# Reshaping a nanobody against an HTH iclR-type domain

The starting design was a nanobody that sat against a helix near the C-terminus of its target, an HTH iclR-type domain-containing protein from Alphaproteobacteria, with CDR3 reaching into neighbouring loops.

Target sequence: MRDILRSVLLSTARSGRTLTYAELAKQLALQPPHTIHRAGLLLEDLMRDQEAKAEPQLASFVVSRARAGLPTPGFFMLMRELGLYDGPDMGTEARELVEDERARCAQWI

Starting nanobody: QLQLVESGGGLVQAGGSMRLSCAASGTISNIDVGWHRQAPGKQRELVARISSGRTDYDDSVKGRFTISRDNTKNTVYLQMNSLKVEDTAVYYCAAAFGRRRNVKVSTYTYWGQGTQVTVSS

Modelled complex:
């Protein structure tokens, strides 16, 4: 599952597009119940793996429409836990973090 | 994959200046690139880094060293002025694509082979 998740997000990053959590769950072919929540848990697992490998965060390409194209607060909470960010989960600083992380991914892939 | 090659090292008298170059085999804009040094018998230490328009320096080199980047040449430079004997070390260029708030030597994944800088009195 981690390999499939990584592949989906690499393809997304190369296209310059984003995915919602619901679209990600669908692309992972997650079976009910709680597919969006389970996609989030898989993303958190990938985030920890990428931090351990000093890789940029592919999860930055997964967004919530309710948050004007930002990742959920859970993304920012984990970024803070991992020591990668110390700011808020919305506003200019949050958007700059996400945009910088996506740019790092684009240079990395 | 990404390859880094340092150049510009050599012998210089104390008080002198020297510029080190780190040539990369690919695009390095918007990533973390750092110059590190290792003196004999000491641990490798970060000297200066550049990422996303930000620069950071070890206190021992502030005001004397300047890191810069030329994205058209995929090259990062370290301008070293007012050199001291204690600046004598092998200098390494390193890069990381992953974000780090507090960059440590262990967070860099791509390393050059190093260039010797010797400062004589």
């Amino acid at each position: 599952m981690r390999d499939i998740l990584r592949s989906v997000l690499l393809s997304t990053a190369r296209s310059g597009r984003t995915l919602t959590y619901a679209e990600l769950a669908k692309q992972l072919a997650l079976q009910p119940p709680h597919t969006i929540h389970r996609a989030g848990l898989l993303l958190e697992d990938l985030m920890r793996d990428q931090e351990a490998k000093a890789e940029p965060q592919l999860a930055s390409f997964v967004v919530s429409r309710a948050r004007a194209g930002l990742p959920t607060p859970g993304f920012f909470m984990l970024m803070r836990e991992l020591g990668l960010y110390d700011g808020p989960d919305m506003g200019t600083e949050a958007r700059e973090l996400v945009e910088d992380e996506r740019a790092r991914c684009a240079q990395w892939i | 994959q990404l390859q880094l090659v340092e150049s510009g090292g050599g012998l210089v008298q104390a008080g002198g200046s020297m510029r080190l170059s780190c040539a990369a085999s690919g695009t390095i804009s918007n990533i973390d690139v750092g110059w590190h040094r290792q003196a004999p018998g000491k641990q490798r230490e970060l000297v200066a880094r550049i990422s996303s328009g930000r620069t950071d320096y070890d206190d021992s080199v502030k005001g004397r060293f300047t890191i810069s980047r030329d994205n058209t040449k995929n090259t990062v430079y370290l301008q070293m002025n007012s050199l001291k004997v204690e600046d004598t070390a092998v200098y390494y260029c390193a890069a990381a694509f992953g974000r780090r708030r507090n960059v440590k030597v262990s967070t860099y994944t791509y390393w050059g082979q190093g260039t010797q800088v010797t400062v004589s009195s």

Numbering is sequential along each chain, not by an antibody scheme. CDR1 met target Q107, CDR2 met target D100, and CDR3 spanned from target E51 and A54 to target R104 and W108. All structures and binding outcomes here are computer predictions, not measurements. Each design was compared with the parent sequence, the best one up to that point.

## CDR1, CDR2 and neighbouring contacts

The swap S52R was predicted to weaken binding. In CDR2, S52 had hydrogen-bonded to target D100. Arginine could in principle pair with that carboxylate, but the design had no reliable placement. Its length or charge may have been awkward in this background, with target R104 nearby.

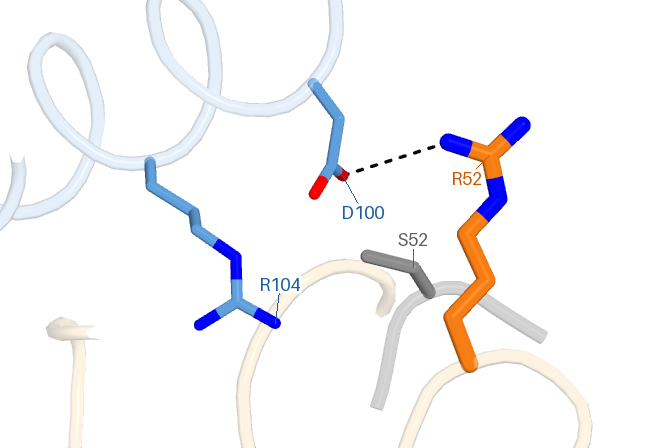
S52R beside target D100 and R104, with the old side chain gray, the new one orange and target residues blue. These views use one predicted model apiece and draw its polar contacts as dashes; a bond that most other predictions lack is treated as absent in the text.

With I31Q, the modelled interaction got much weaker. I31 in CDR1 had only grazed target Q107, so its contacts do not explain the loss. The hydrophobic side chain may have helped hold the loop in shape.

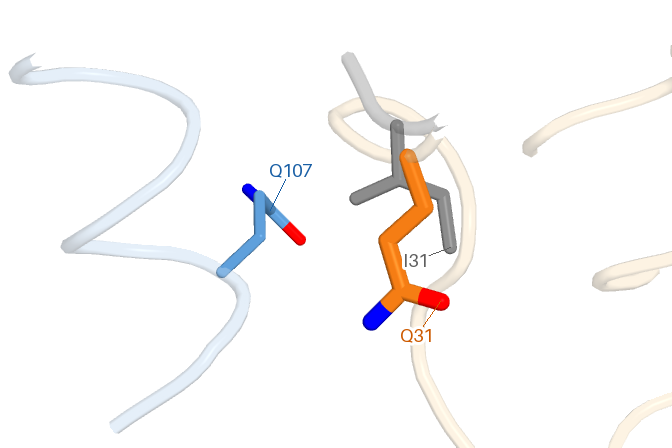
I31Q, overlaid on the parent pose, near target Q107.

Together, I31L, R100K, R101H and T109M were predicted to be deleterious. R100 had formed a salt bridge with target E51, hydrogen-bonded to its backbone and rested against target A54, while R101 had leaned on target G83. Lysine keeps the charge but lacks arginine's broad hydrogen-bonding group. That may have mattered, though the new contacts were uncertain and no swap was isolated.

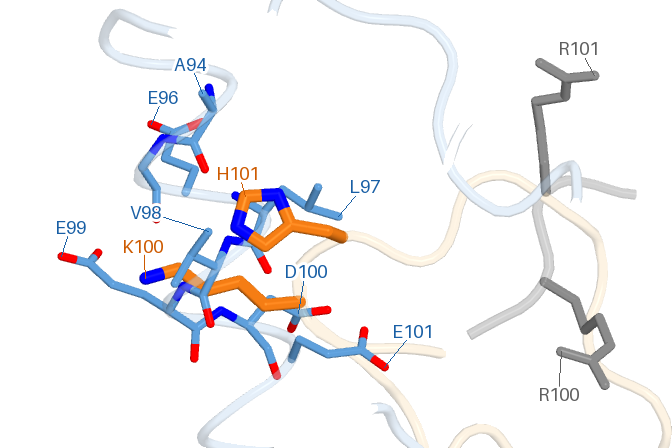
R101H and R100K, overlaid on the parent pose, with target A94 through E101.

Combining S29T, N30Y, S51D and G98D was predicted to weaken binding greatly. S29 and N30 had both engaged target Q107, and the G98 backbone had hydrogen-bonded to target A54 and R104. No dependable arrangement replaced these contacts, possibly because of the added bulk or the two new carboxylates.

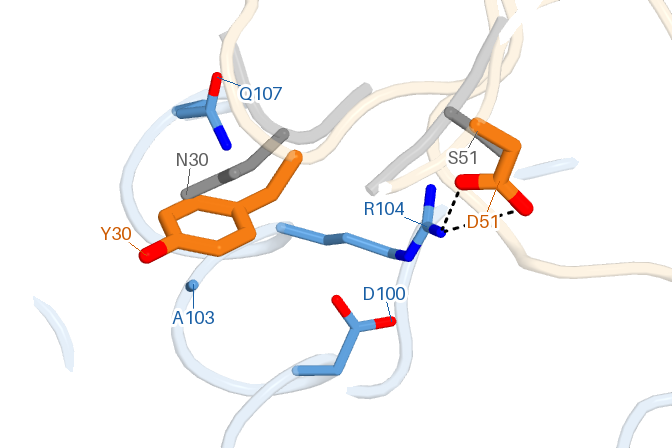
N30Y and S51D with target D100, A103, R104 and Q107.

## CDR3 between the target's loops and helix

The modelled interaction became far weaker with S29L, N30Y, S52R and R99Y. R99 had lain against target L84 and L97 and formed salt bridges with target D100 and E101. Tyrosine cannot supply that charge, and two hydrogen-bonding serines went at the same time. The design could not be placed with confidence, leaving the cause open.

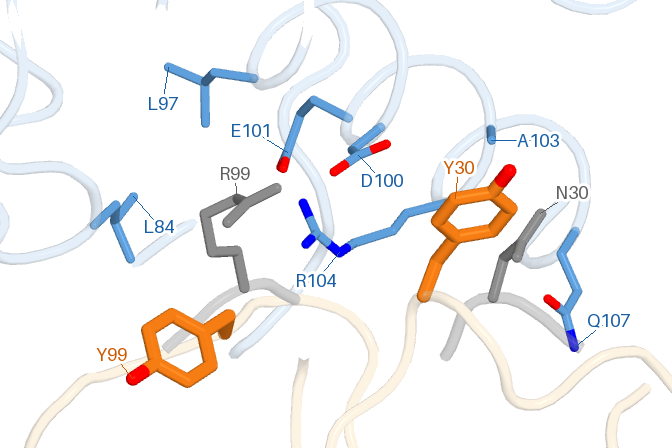
N30Y and R99Y with target L84, L97, D100, E101, R104 and Q107.

A design carrying A96V, F97M, G98R and R99K was predicted to be strongly deleterious. The F97 ring had nestled among target P56, Q107 and W108, where proline and tryptophan offer good surfaces for an aromatic partner. Flexible methionine may have fitted less well, and arginine at 98 may have crowded the loop, but no trustworthy structure emerged.

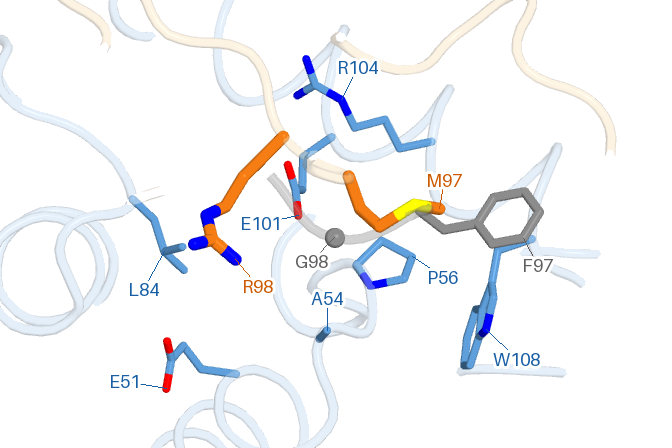
F97M and G98R among target E51, A54, P56, R104 and W108.

On its own, G98D was predicted to weaken binding. G98 had made a backbone-to-backbone hydrogen bond with target A54, whereas the aspartate design found no settled position. Glycine probably permitted this close approach because it has no side chain and can adopt unusual backbone angles.

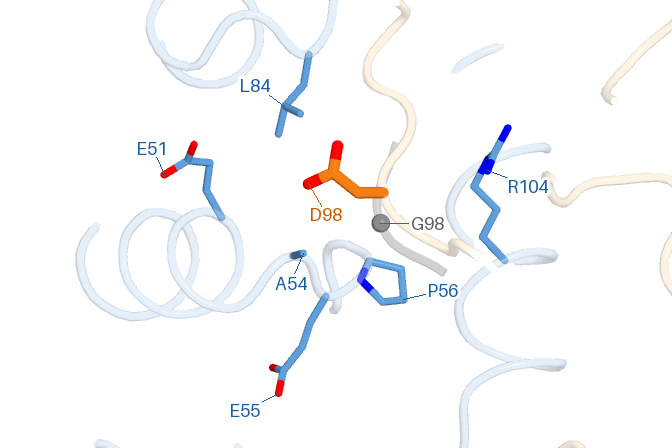
G98D with target E51, A54, E55, P56, L84 and R104.

The swaps S52R, R99L, R101Q and N102E were predicted to strengthen binding, and all four entered the parent sequence. R99 had made its salt bridges while sitting close to the positive charge of target R104. L99 gave up those bridges and packed against that arginine instead, plausibly trading repulsion for nonpolar contact.

Meanwhile, R52 brought its own charge near target R104, Q101 only brushed target L82 through L84, and E102 made no lasting contact. N30 gained packing against target R104, while F97 lost its backbone hydrogen bond to it. No single swap can take the credit, but S52R had been unfavourable alone, so a swap that fails by itself can still belong to a better combination.

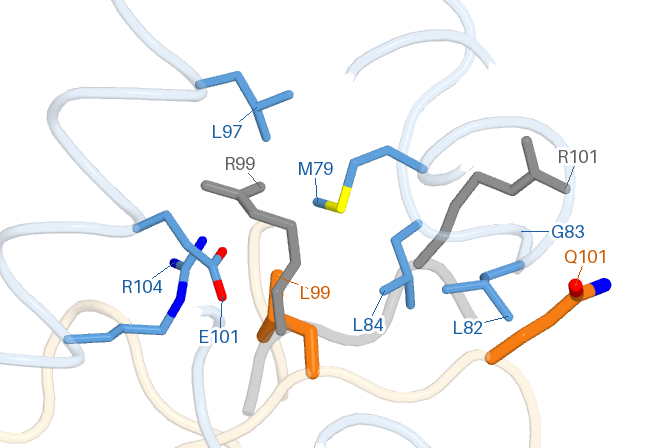
R99L and R101Q with target L82, G83, L84, L97, E101 and R104.

On this new parent sequence, N30Y, F97Y, L99Y and Q101R made the modelled interaction much weaker. N30 had hydrogen-bonded to target R104 and Q107, while F97 and L99 had supplied nonpolar packing. Three tyrosines may have been too bulky or polar here, although their contacts could not be established.

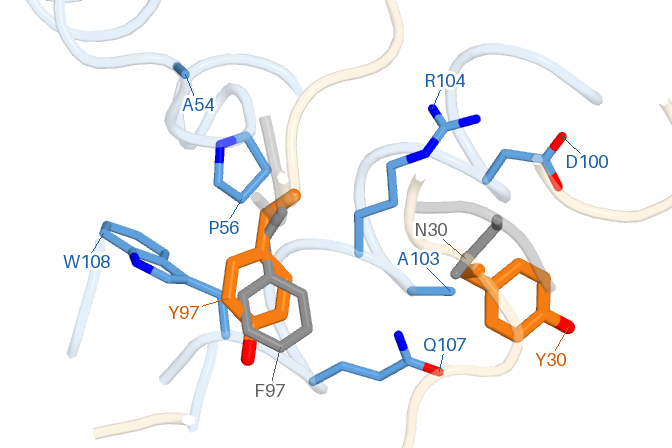
F97Y and N30Y with target P56, D100, R104, Q107 and W108.

Binding was predicted to weaken sharply with F97T, R100G, Q101Y and T107V. Q101 and T107 had scarcely met the target, so the likelier causes were losing the ring against target W108 and the salt bridge to target E51. The design had no convincing docked position.

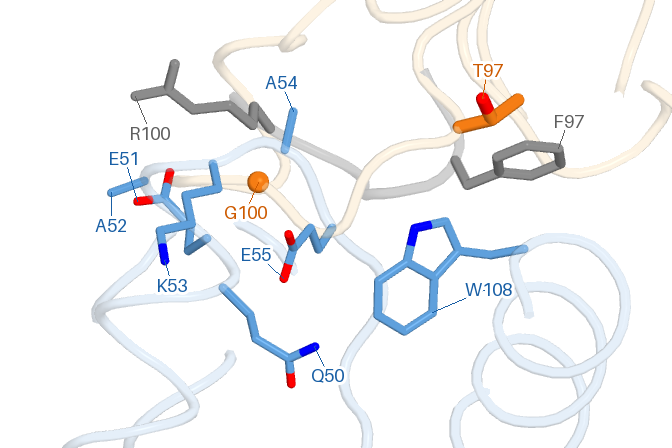
F97T and R100G, overlaid on the parent pose, with target Q50 through E55 and W108.

The set A96F, F97V, G98K and R100N was predicted to be highly deleterious. It shrank the side chain facing target P56 and W108, added one where glycine had approached target A54, and removed the charge paired with target E51. Any of these could explain why no clear binding mode appeared.

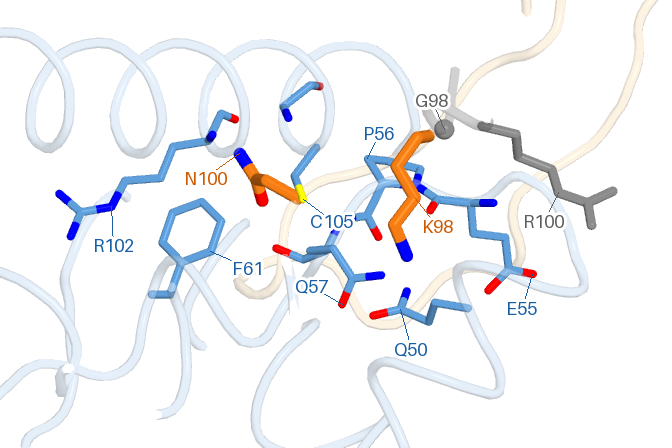
R100N and G98K, overlaid on the parent pose, with target Q50, E55, P56, Q57 and nearby residues.

## Around target R104 and Q107

With S29E, N30P, G53D and T55I, the modelled interaction got stronger, and this design became the parent sequence. P30 lost the asparagine's hydrogen bond to target Q107 but kept the backbone bond to target R104, and packed against target D100 and R104. The other three new residues made no persistent contact.

Elsewhere, framework residue L2 gained a backbone-to-backbone hydrogen bond with target Q107, both L2 and I31 packed against that glutamine, and R52 no longer sat close to target R104. Proline restricts the backbone and may have set CDR1 in a better shape, though it was not tested alone.

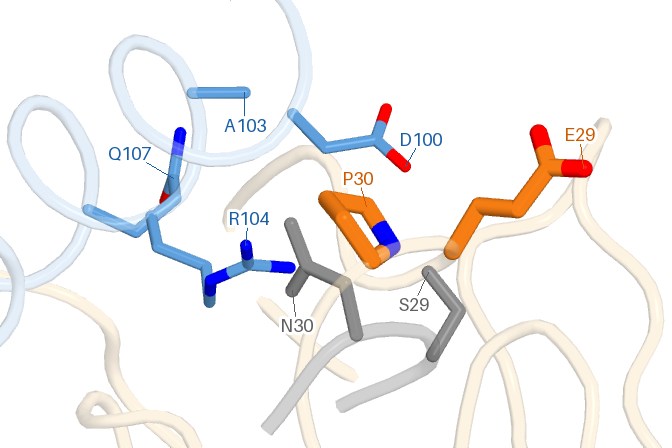
N30P and S29E with target D100, A103, R104 and Q107.

Introducing T27S, P30L, G98N and R100H was predicted to weaken binding substantially. The nanobody shifted, and L2 and I31 lost their hold on target Q107, although the S27 backbone bonded to it. L30 kept the backbone bond to target R104 without proline's packing. N98 touched target A54 and L84 but lost glycine's backbone bond. H100 hydrogen-bonded to target E51 and met target L84, with no salt bridge. The new contacts apparently did not repay those lost.

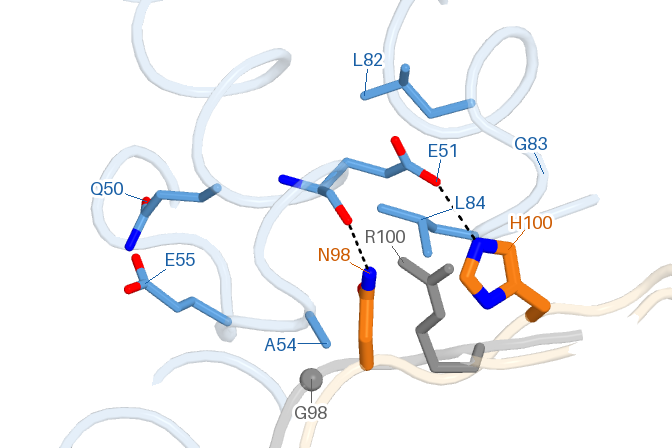
R100H and G98N with target E51, A54, E55, G83 and L84.

The single swap S51L was predicted to strengthen binding greatly and was carried into the parent sequence. S51 in CDR2 had made no stable contact, and L51 only skimmed target R104. P30 even stopped packing against target R104, as did R52 against target D100. These contacts do not explain the gain. Leucine may instead have improved packing within the nanobody, supporting its binding loops.

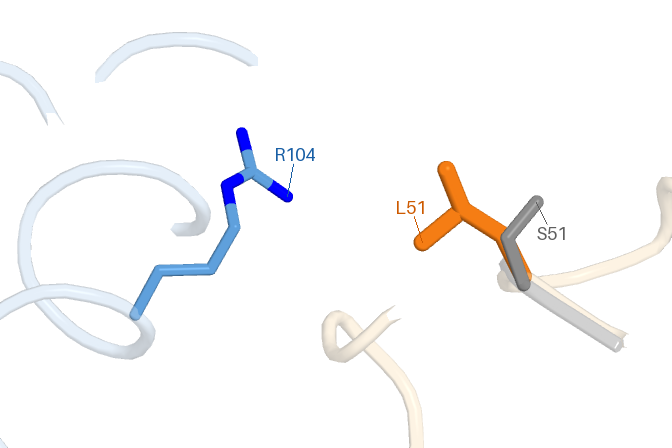
S51L near target R104.

A much weaker modelled interaction followed from P30Y, L51S, A96L and L99Y. P30 had rested on target D100, and L99 on target L84 and R104, but their replacements could not be reliably located. Undoing S51L probably contributed, so the tyrosines cannot take all the blame.

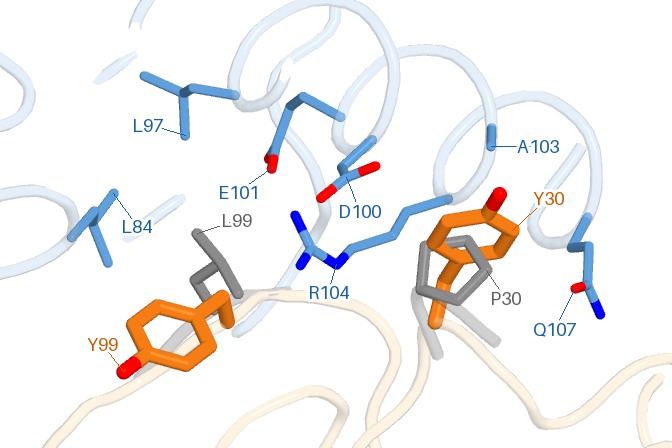
P30Y and L99Y with target L84, L97, D100, E101, R104 and Q107.

By itself, F97K was predicted to be severely deleterious. It put a flexible, charged chain where a ring had fitted against target P56, Q107 and W108, and no well-defined complex resulted. This isolated swap supported the inference that the site prefers a nonpolar partner.

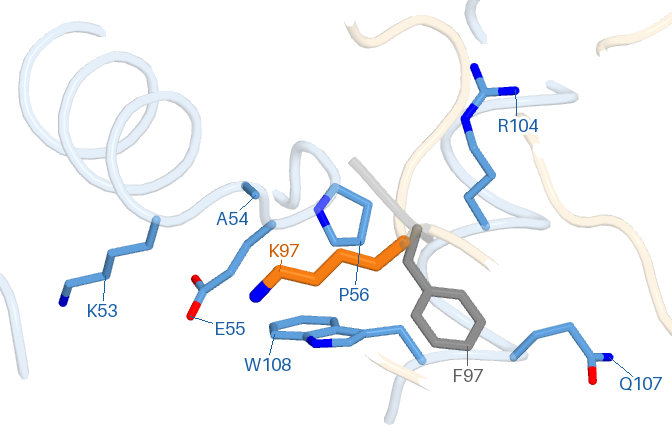
F97K, overlaid on the parent pose, with target A54, P56, R104, Q107 and W108.

## The interface as a whole

The best design overall was the one produced by S51L, predicted to bind far more strongly than the start. It carried S29E, N30P, S51L, S52R, G53D, T55I, R99L, R101Q and N102E.

Final nanobody: QLQLVESGGGLVQAGGSMRLSCAASGTIEPIDVGWHRQAPGKQRELVARILRDRIDYDDSVKGRFTISRDNTKNTVYLQMNSLKVEDTAVYYCAAAFGLRQEVKVSTYTYWGQGTQVTVSS

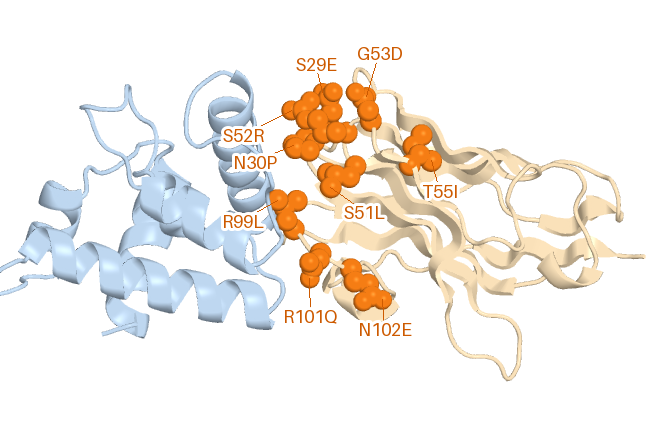
The final complex, with the target pale blue, the nanobody pale orange and side chains that differ from the start as orange spheres.

The predictions favour a CDR3 with phenylalanine at 97 against target P56, Q107 and W108, glycine at 98 bonded to the backbone of target A54, and arginine at 100 paired with target E51. Leucine at 99 suited target L84 and R104, although the evidence for positions 99 and 100 came only from combined swaps.

Along the helix, they favour leucine at 51 and isoleucine at 31, both supported by single swaps. In the best design, I31 packed against target R104 and Q107, L2 held target Q107, and compact P30 met target D100 and R104. R52 formed a salt bridge with target D100, but its value appeared to depend on the surrounding sequence.

The predictions argue against lysine at 97, aspartate at 98 and glutamine at 31. Less directly, they discourage any other replacement of F97, G98 or R100, and tyrosine at 30 or 99.